# Substitutions in a minibinder against a cupin domain protein

The target is (S)-ureidoglycine aminohydrolase cupin domain-containing protein.

Target sequence: MAHFVRFDREDLPPPEMSAPSPEKVLAGDPRFTLWTLDADMDETRFAGYWASTPGTWRVSYDEWEYCTLVEGHAIVKEDGKEAVHLHPGDHFIFRPGYTGQWQVVEPVLKTFVVIMSAR

Starting binder sequence: DEEEENAPFDPELFNYFLRIVLDVRSRYPKREALRIVKEMERKEPTAVNRRHLRGARQEVIFR

Folding the sequences together gives this model.
């Protein structure tokens, strides 16, 4: 088993495709693509690339997630707070308890690292 | 040429698995639901089904 994992867009595993649950969609028809590059056995810790086409949907984070935006333009808005625009090169974290929405304005590509809460 | 690697997203198949995963999540805590759904994935005979089930799991469990 290799002990070094490079994030390499030219050497991706087969993707997992999805979309927000219909009741969460606020606008558009966003479609997600997920490439898991590393994960422990129980997926309590995993990392990779994630992409989305334009749209707006509700999110709820029950886990810690570190992200970098590689491409596109997104707006994240936590309930009760001002919207934040995200652009390529931005690094950001969602902490457990985050509720709000994502809006993808230009198709996005991001990296992520998810660590599940012990609870 | 890899049909399973490049298979288009099938919303009906995704929604089929989404309902199953939502049912599991409604009955079990998050971590147990994750374990149960991953076992279901392991038993799926086709890569297309496994990919759609994994997508539904990610949507329900982690979003």

Every structure and binding outcome here is a computed prediction, not a measurement.

## Trial 1

Problem: How does predicted binding shift, if at all, with p.Phe9Gln in the starting binder?

Solution: It shifts downward. The binder's loop residue Phe9 rests against target Met17, Ser18, Ala19 and Arg31, whereas the glutamine variant cannot be placed reliably. This patch probably prefers a broad aromatic ring to a flexible polar amide. The starting design remains the current lead.

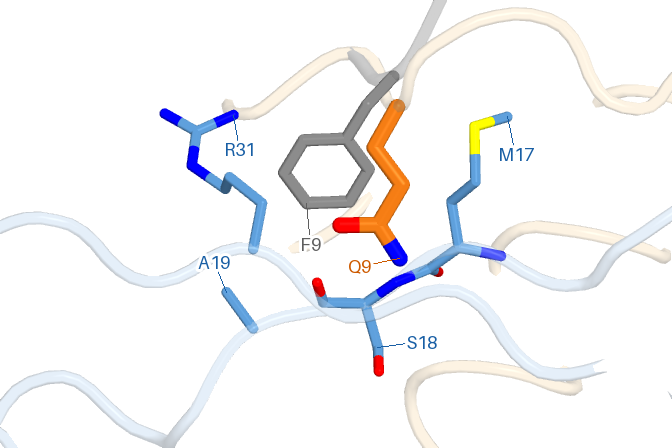
Binder p.Phe9Gln overlaid on the earlier pose, with the old side chain gray, the new one orange, and target Met17, Ser18, Ala19 and Arg31 blue. Here and below, any dashes link polar atoms that lie close in one sampled model; the text goes by what most predictions agree on, which may be fewer bonds.

## Trial 2

Problem: Does p.Lys30Arg weaken or strengthen modelled binding?

Solution: It weakens it. Lys30, in binder helix 2, forms salt bridges with target Asp62 and Glu63. Arginine retains a contact with target Met116 and hydrogen-bonds to the Ser117 backbone, but loses both bridges. Positive charge alone seems insufficient: the side chain must also fit the acidic pair.

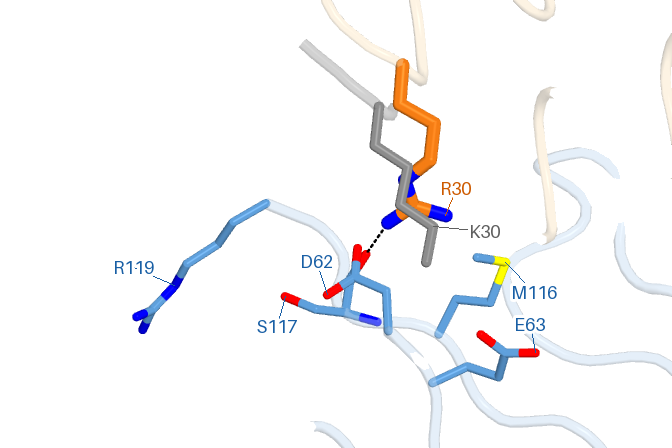
Binder p.Lys30Arg with target Asp62, Glu63, Met116 and Ser117.

## Trial 3

Problem: Does p.Arg57Gly improve predicted binding, or is it a liability?

Solution: It is a severe liability. Arg57, in binder helix 3, makes a salt bridge with target Glu43, while the glycine variant has no dependable bound arrangement. Glycine removes the charge and may also loosen the helix.

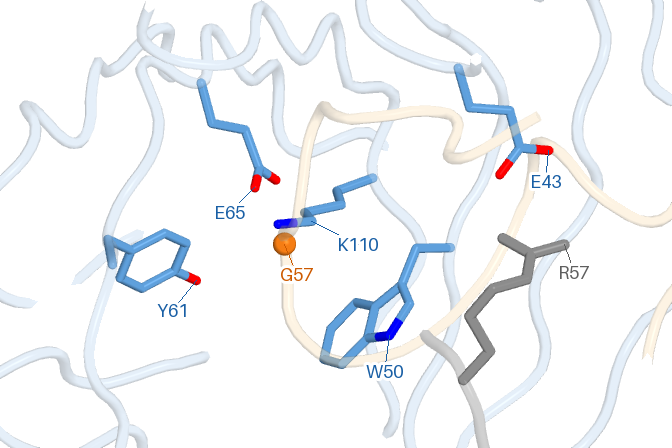
Binder p.Arg57Gly overlaid on the earlier pose, with target Glu43, Trp50, Tyr61, Glu65 and Lys110.

## Trial 4

Problem: What is the expected binding outcome of p.Gln58Leu relative to the current lead?

Solution: Binding is likely improved. Gln58, in binder helix 3, touches target Leu34; leucine keeps that contact and also lies against target Glu16. A nonpolar side chain plausibly suits Leu34 better than an amide does.

Elsewhere, binder Pro11 gains contact with target Arg31, binder Asn15 meets target Pro22, and the binder's own Arg31 hydrogen-bonds to the target Asp42 backbone. In exchange, binder Lys30 leaves target Met116, and binder Glu59 leaves target Pro20 and Ser21. This variant becomes the current lead.

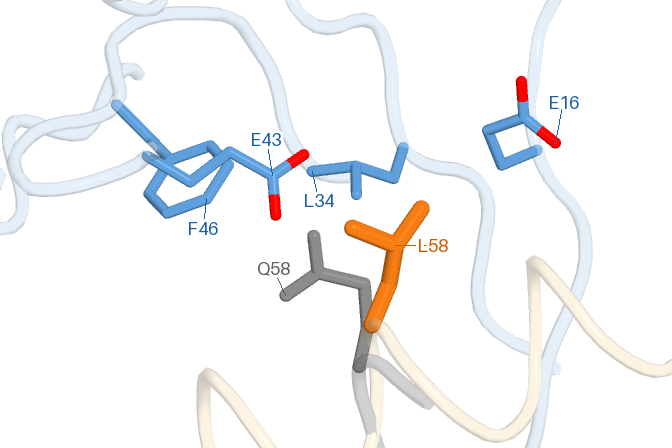
Binder p.Gln58Leu with target Glu16, Leu34, Glu43 and Phe46.

## Trial 5

Problem: Would p.Leu58Lys disrupt binding to the target?

Solution: Yes, predicted binding is badly disrupted. Leucine sits against target Glu16 and Leu34. Lysine keeps the Leu34 contact, forms a salt bridge with Glu16, and adds a hydrogen bond to target Thr36 and contact with Phe46. However, the neighbouring gains at binder Pro11, Asn15 and Arg31 disappear. Since leucine outperforms both glutamine and lysine, this site probably penalizes taking a polar group out of water.

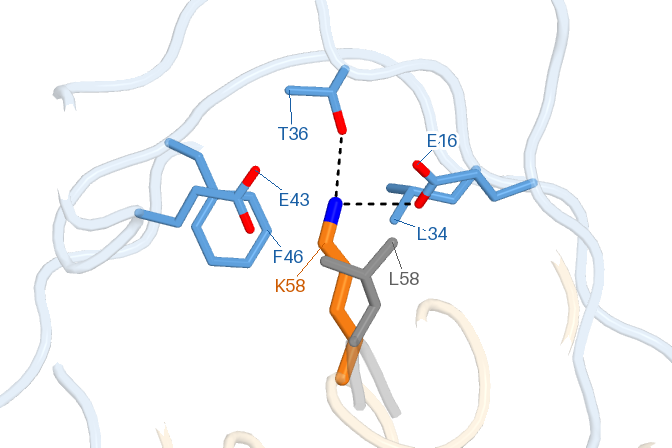
Binder p.Leu58Lys with target Glu16, Leu34, Thr36 and Phe46.

## Trial 6

Problem: Does p.Lys38Thr reduce the binder's predicted affinity?

Solution: Yes, it seems to fall sharply. In the current lead, Lys38 of helix 2 lies against target Glu43 and forms a salt bridge with it. Threonine makes no lasting target contact, presumably because it is short and uncharged. Binder Glu59 also loses its hydrogen bond to target Ser18.

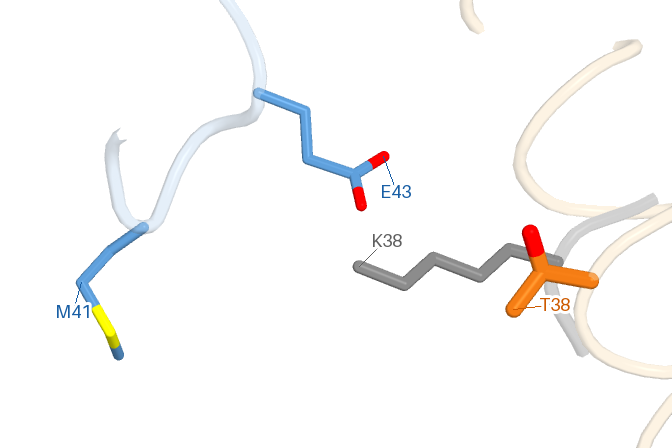
Binder p.Lys38Thr with target Met41 and Glu43.

## Trial 7

Problem: Which way, if any, does p.Pro11Gln move computed binding?

Solution: It moves steeply downward. Pro11, in binder helix 1, nestles against target Arg31, while glutamine only grazes target Ala19, Pro22 and Arg31. Proline's rigid ring may provide both a compact packing surface and a well-defined start to the helix.

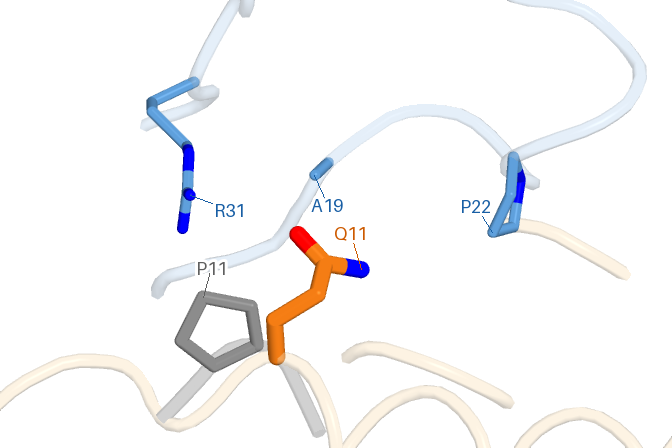
Binder p.Pro11Gln with target Ala19, Pro22 and Arg31.

## Trial 8

Problem: Is modelled binding stronger or weaker with p.Phe62Tyr?

Solution: It is much weaker. Phe62, in binder helix 3, sits among the target's hydrophobic Leu34, Phe46, Phe112 and Val114. Tyrosine keeps only Phe46 of these, instead touching target Met116 and hydrogen-bonding to the Glu43 backbone. The hydroxyl's need for a polar partner may draw the ring out of its nonpolar site.

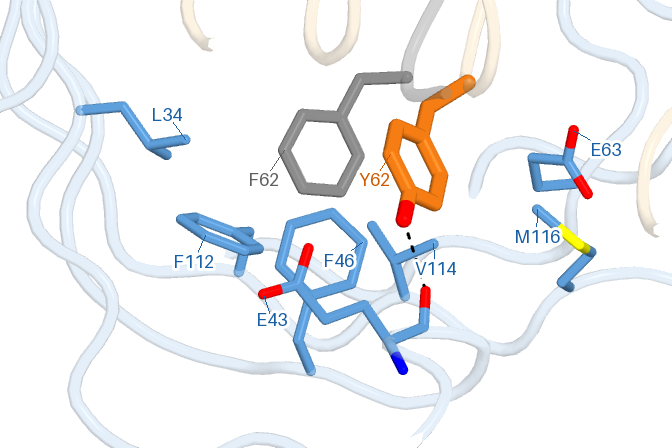
Binder p.Phe62Tyr with target Leu34, Glu43, Phe46, Phe112, Val114 and Met116.

## Trial 9

Problem: Is p.Arg51Lys an improvement or a liability for predicted binding?

Solution: It is a liability. Arg51, in binder helix 3, hydrogen-bonds to the backbone of target Pro15, whereas lysine merely brushes target Pro15 and Met17. The charge is unchanged, so arginine's longer reach and multiple hydrogen-bond donors probably matter.

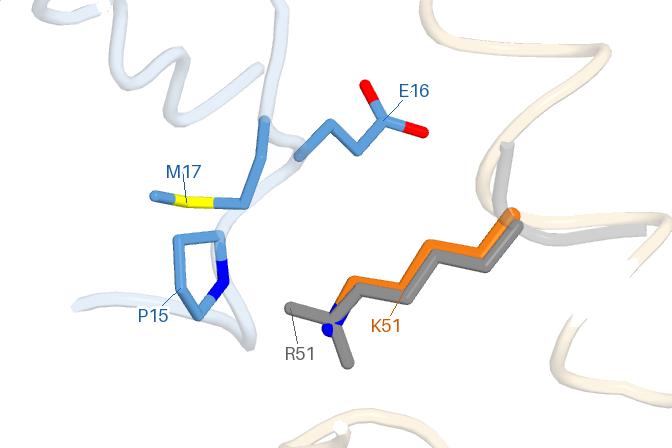
Binder p.Arg51Lys with target Pro15, Glu16 and Met17.

## Trial 10

Problem: What binding outcome is expected from p.Lys30Arg now that the current lead carries Leu58?

Solution: Binding is likely to be greatly impaired. Lysine's salt bridges to target Asp62 and Glu63 again vanish, leaving arginine against target Met116. Next door, binder Arg31 loses its contacts with target Asp42 and Arg119. A setback in both backgrounds suggests that lysine's compact charged tip fits this acidic pair better.

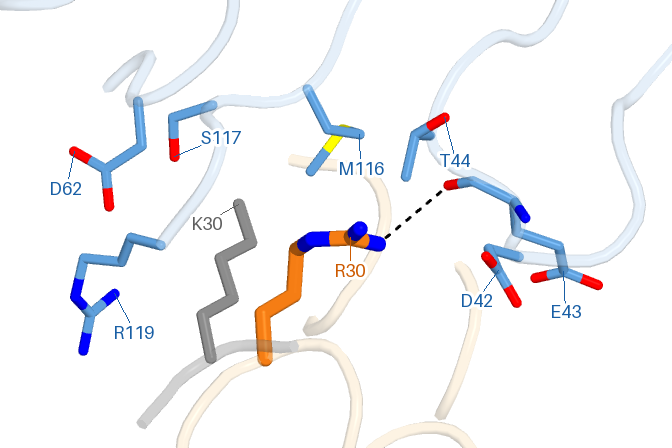
Binder p.Lys30Arg with target Asp42, Asp62, Met116 and Arg119.

## Trial 11

Problem: Would p.Phe62Asp disrupt modelled binding?

Solution: Yes, severely. Phenylalanine fills the site formed by target Leu34, Phe46, Phe112 and Val114, but with aspartate no trustworthy complex emerges. A small carboxylate offers little packing and is costly to bury. Together with the tyrosine result, this suggests the site wants a large, wholly nonpolar side chain.

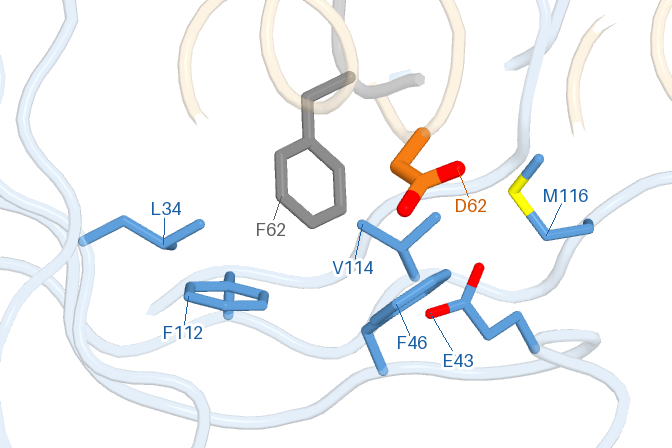
Binder p.Phe62Asp overlaid on the earlier pose, with target Leu34, Phe46, Phe112 and Val114.

## Trial 12

Problem: Does p.Arg57Asn lower the expected affinity?

Solution: Yes, it appears to drop substantially. The salt bridge to target Glu43 is gone, and asparagine finds no consistent partner. Binder Lys30 also loses its bridge to target Asp62. Both asparagine and glycine fare poorly here, pointing to a need for a long, positive side chain, although both are also weak helix formers.

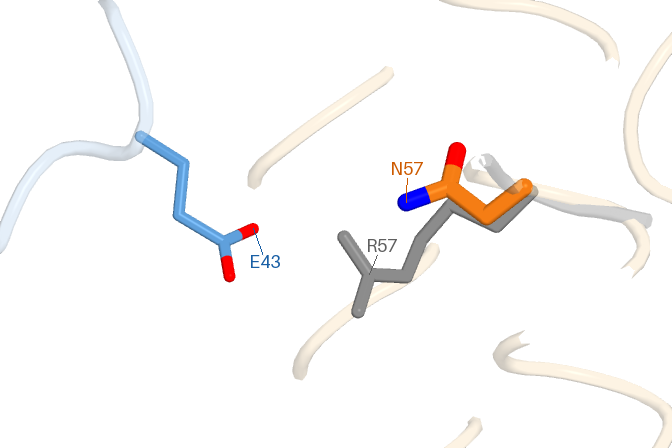
Binder p.Arg57Asn with target Glu43.

## Trial 13

Problem: How does predicted binding change, if at all, with p.Gly55Ala?

Solution: It declines. Gly55, in binder helix 3, only skims target Met17 and Ser18, and alanine is just as marginal beside target Glu16 and Met17. Binder Arg31 loses its hydrogen bond to the target Asp42 backbone, but the local contacts do not explain the result.

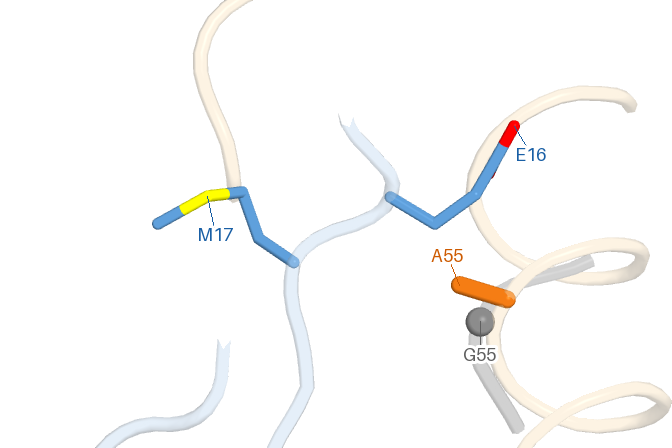
Binder p.Gly55Ala with target Glu16 and Met17.

## Trial 14

Problem: Does p.Phe14Tyr strengthen or weaken computed binding?

Solution: It weakens it greatly. At this position in binder helix 1, either ring lies on target Ser18 and Ala19, and tyrosine adds a hydrogen bond to the Ala19 backbone. However, binder Pro11 parts from target Arg31, and binder Arg31 from target Asp42 and Arg119. Accommodating the hydroxyl may shift the binder at the expense of those contacts.

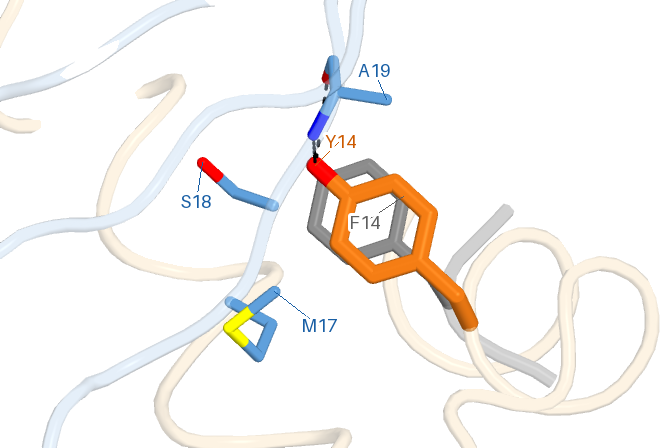
Binder p.Phe14Tyr with target Met17, Ser18 and Ala19.

## Trial 15

Problem: Does p.Ile61Thr improve predicted binding, or is it a liability?

Solution: It improves it. In binder helix 3, isoleucine and threonine both contact target Phe46 and Met116, and neighbouring binder Phe62 loses contact with target Phe112. The contacts do not explain the gain, though a smaller, more polar side chain might sit more comfortably here. The current lead now carries Thr61 alongside Leu58.

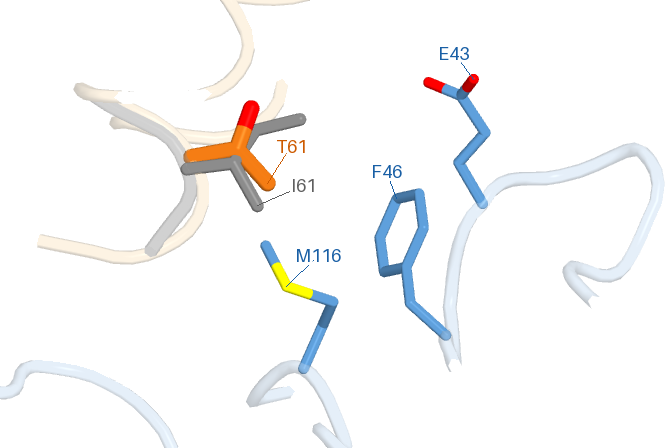
Binder p.Ile61Thr with target Glu43, Phe46 and Met116.

## Trial 16

Problem: How is p.Arg63Met expected to bind relative to the current lead?

Solution: Binding is likely comparable. The binder's terminal Arg63 touches and hydrogen-bonds to target Tyr61 and forms a salt bridge with Glu65, but lies near the target's positive Lys110. Methionine instead makes a backbone-to-backbone hydrogen bond with target Asp62, while binder Phe62 regains target Phe112. These gains and the relief of repulsion may offset the lost attractions. The current lead keeps arginine.

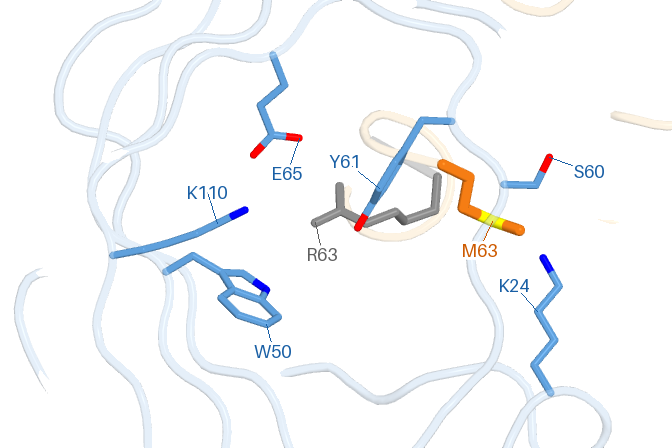
Binder p.Arg63Met with target Tyr61, Glu65 and Lys110.

## Trial 17

Problem: Does p.Asn15Met reduce modelled affinity?

Solution: Yes, it seems to decrease. Asparagine and methionine both reach target Pro22 from binder helix 1, so the contacts leave the difference unexplained. The current lead keeps asparagine.

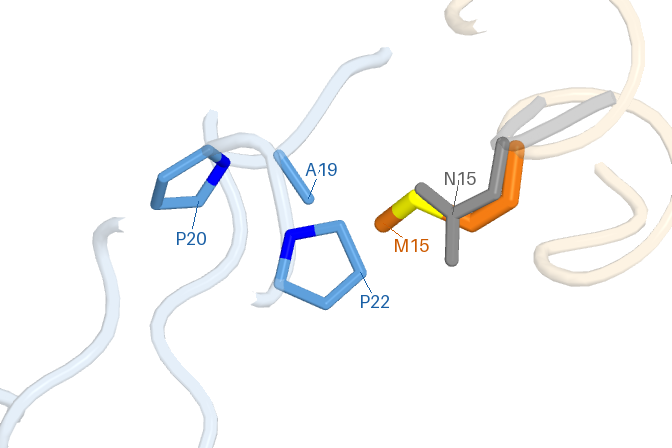
Binder p.Asn15Met with target Ala19, Pro20 and Pro22.

## What this target wants from a binder

The best design carries p.Gln58Leu + p.Ile61Thr. It is predicted to bind far better than the start, with a confidently modelled interface.

Final sequence: DEEEENAPFDPELFNYFLRIVLDVRSRYPKREALRIVKEMERKEPTAVNRRHLRGARLEVTFR

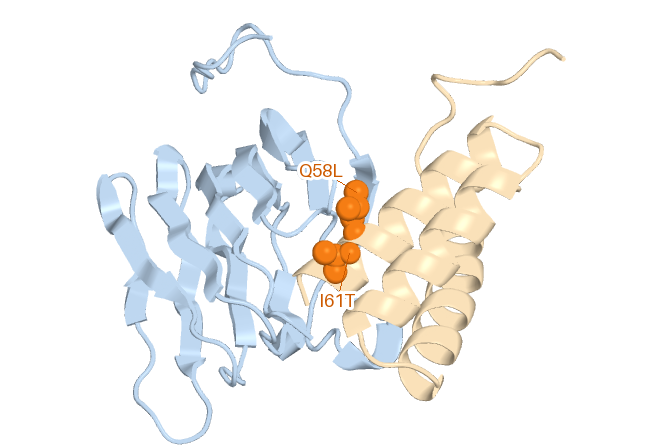
The whole final complex, with the target pale blue, the binder pale orange, and the substituted Leu58 and Thr61 side chains as orange spheres.

The predictions favor a nonpolar anchor on binder helix 3: leucine at 58 against target Glu16 and Leu34, and phenylalanine at 62 against target Leu34, Phe46 and Val114. Beside them, threonine is preferred to isoleucine at 61. A second patch sets binder Phe9, Pro11, Phe14, Asn15 and the untested Leu18 against the target's Met17 to Pro22 stretch and Arg31.

Around these patches, the models favor particular positive side chains on the binder: Lys30 for target Asp62 and Glu63, Lys38 and Arg57 for target Glu43, and Arg51 near the target Pro15 backbone. Binder Arg54 also pairs with target Glu16 but is untested, while binder position 63 tolerates methionine.

The predictions argue against lysine at binder position 58, aspartate or tyrosine at 62, tyrosine at 14, glutamine at 9 or 11, and shorter neutral residues at 38 or 57. They also disfavor methionine at 15, alanine for glycine at 55, and lysine–arginine exchanges at 30 and 51. In these models, a new hydrogen bond or salt bridge tends not to pay when it displaces established contacts.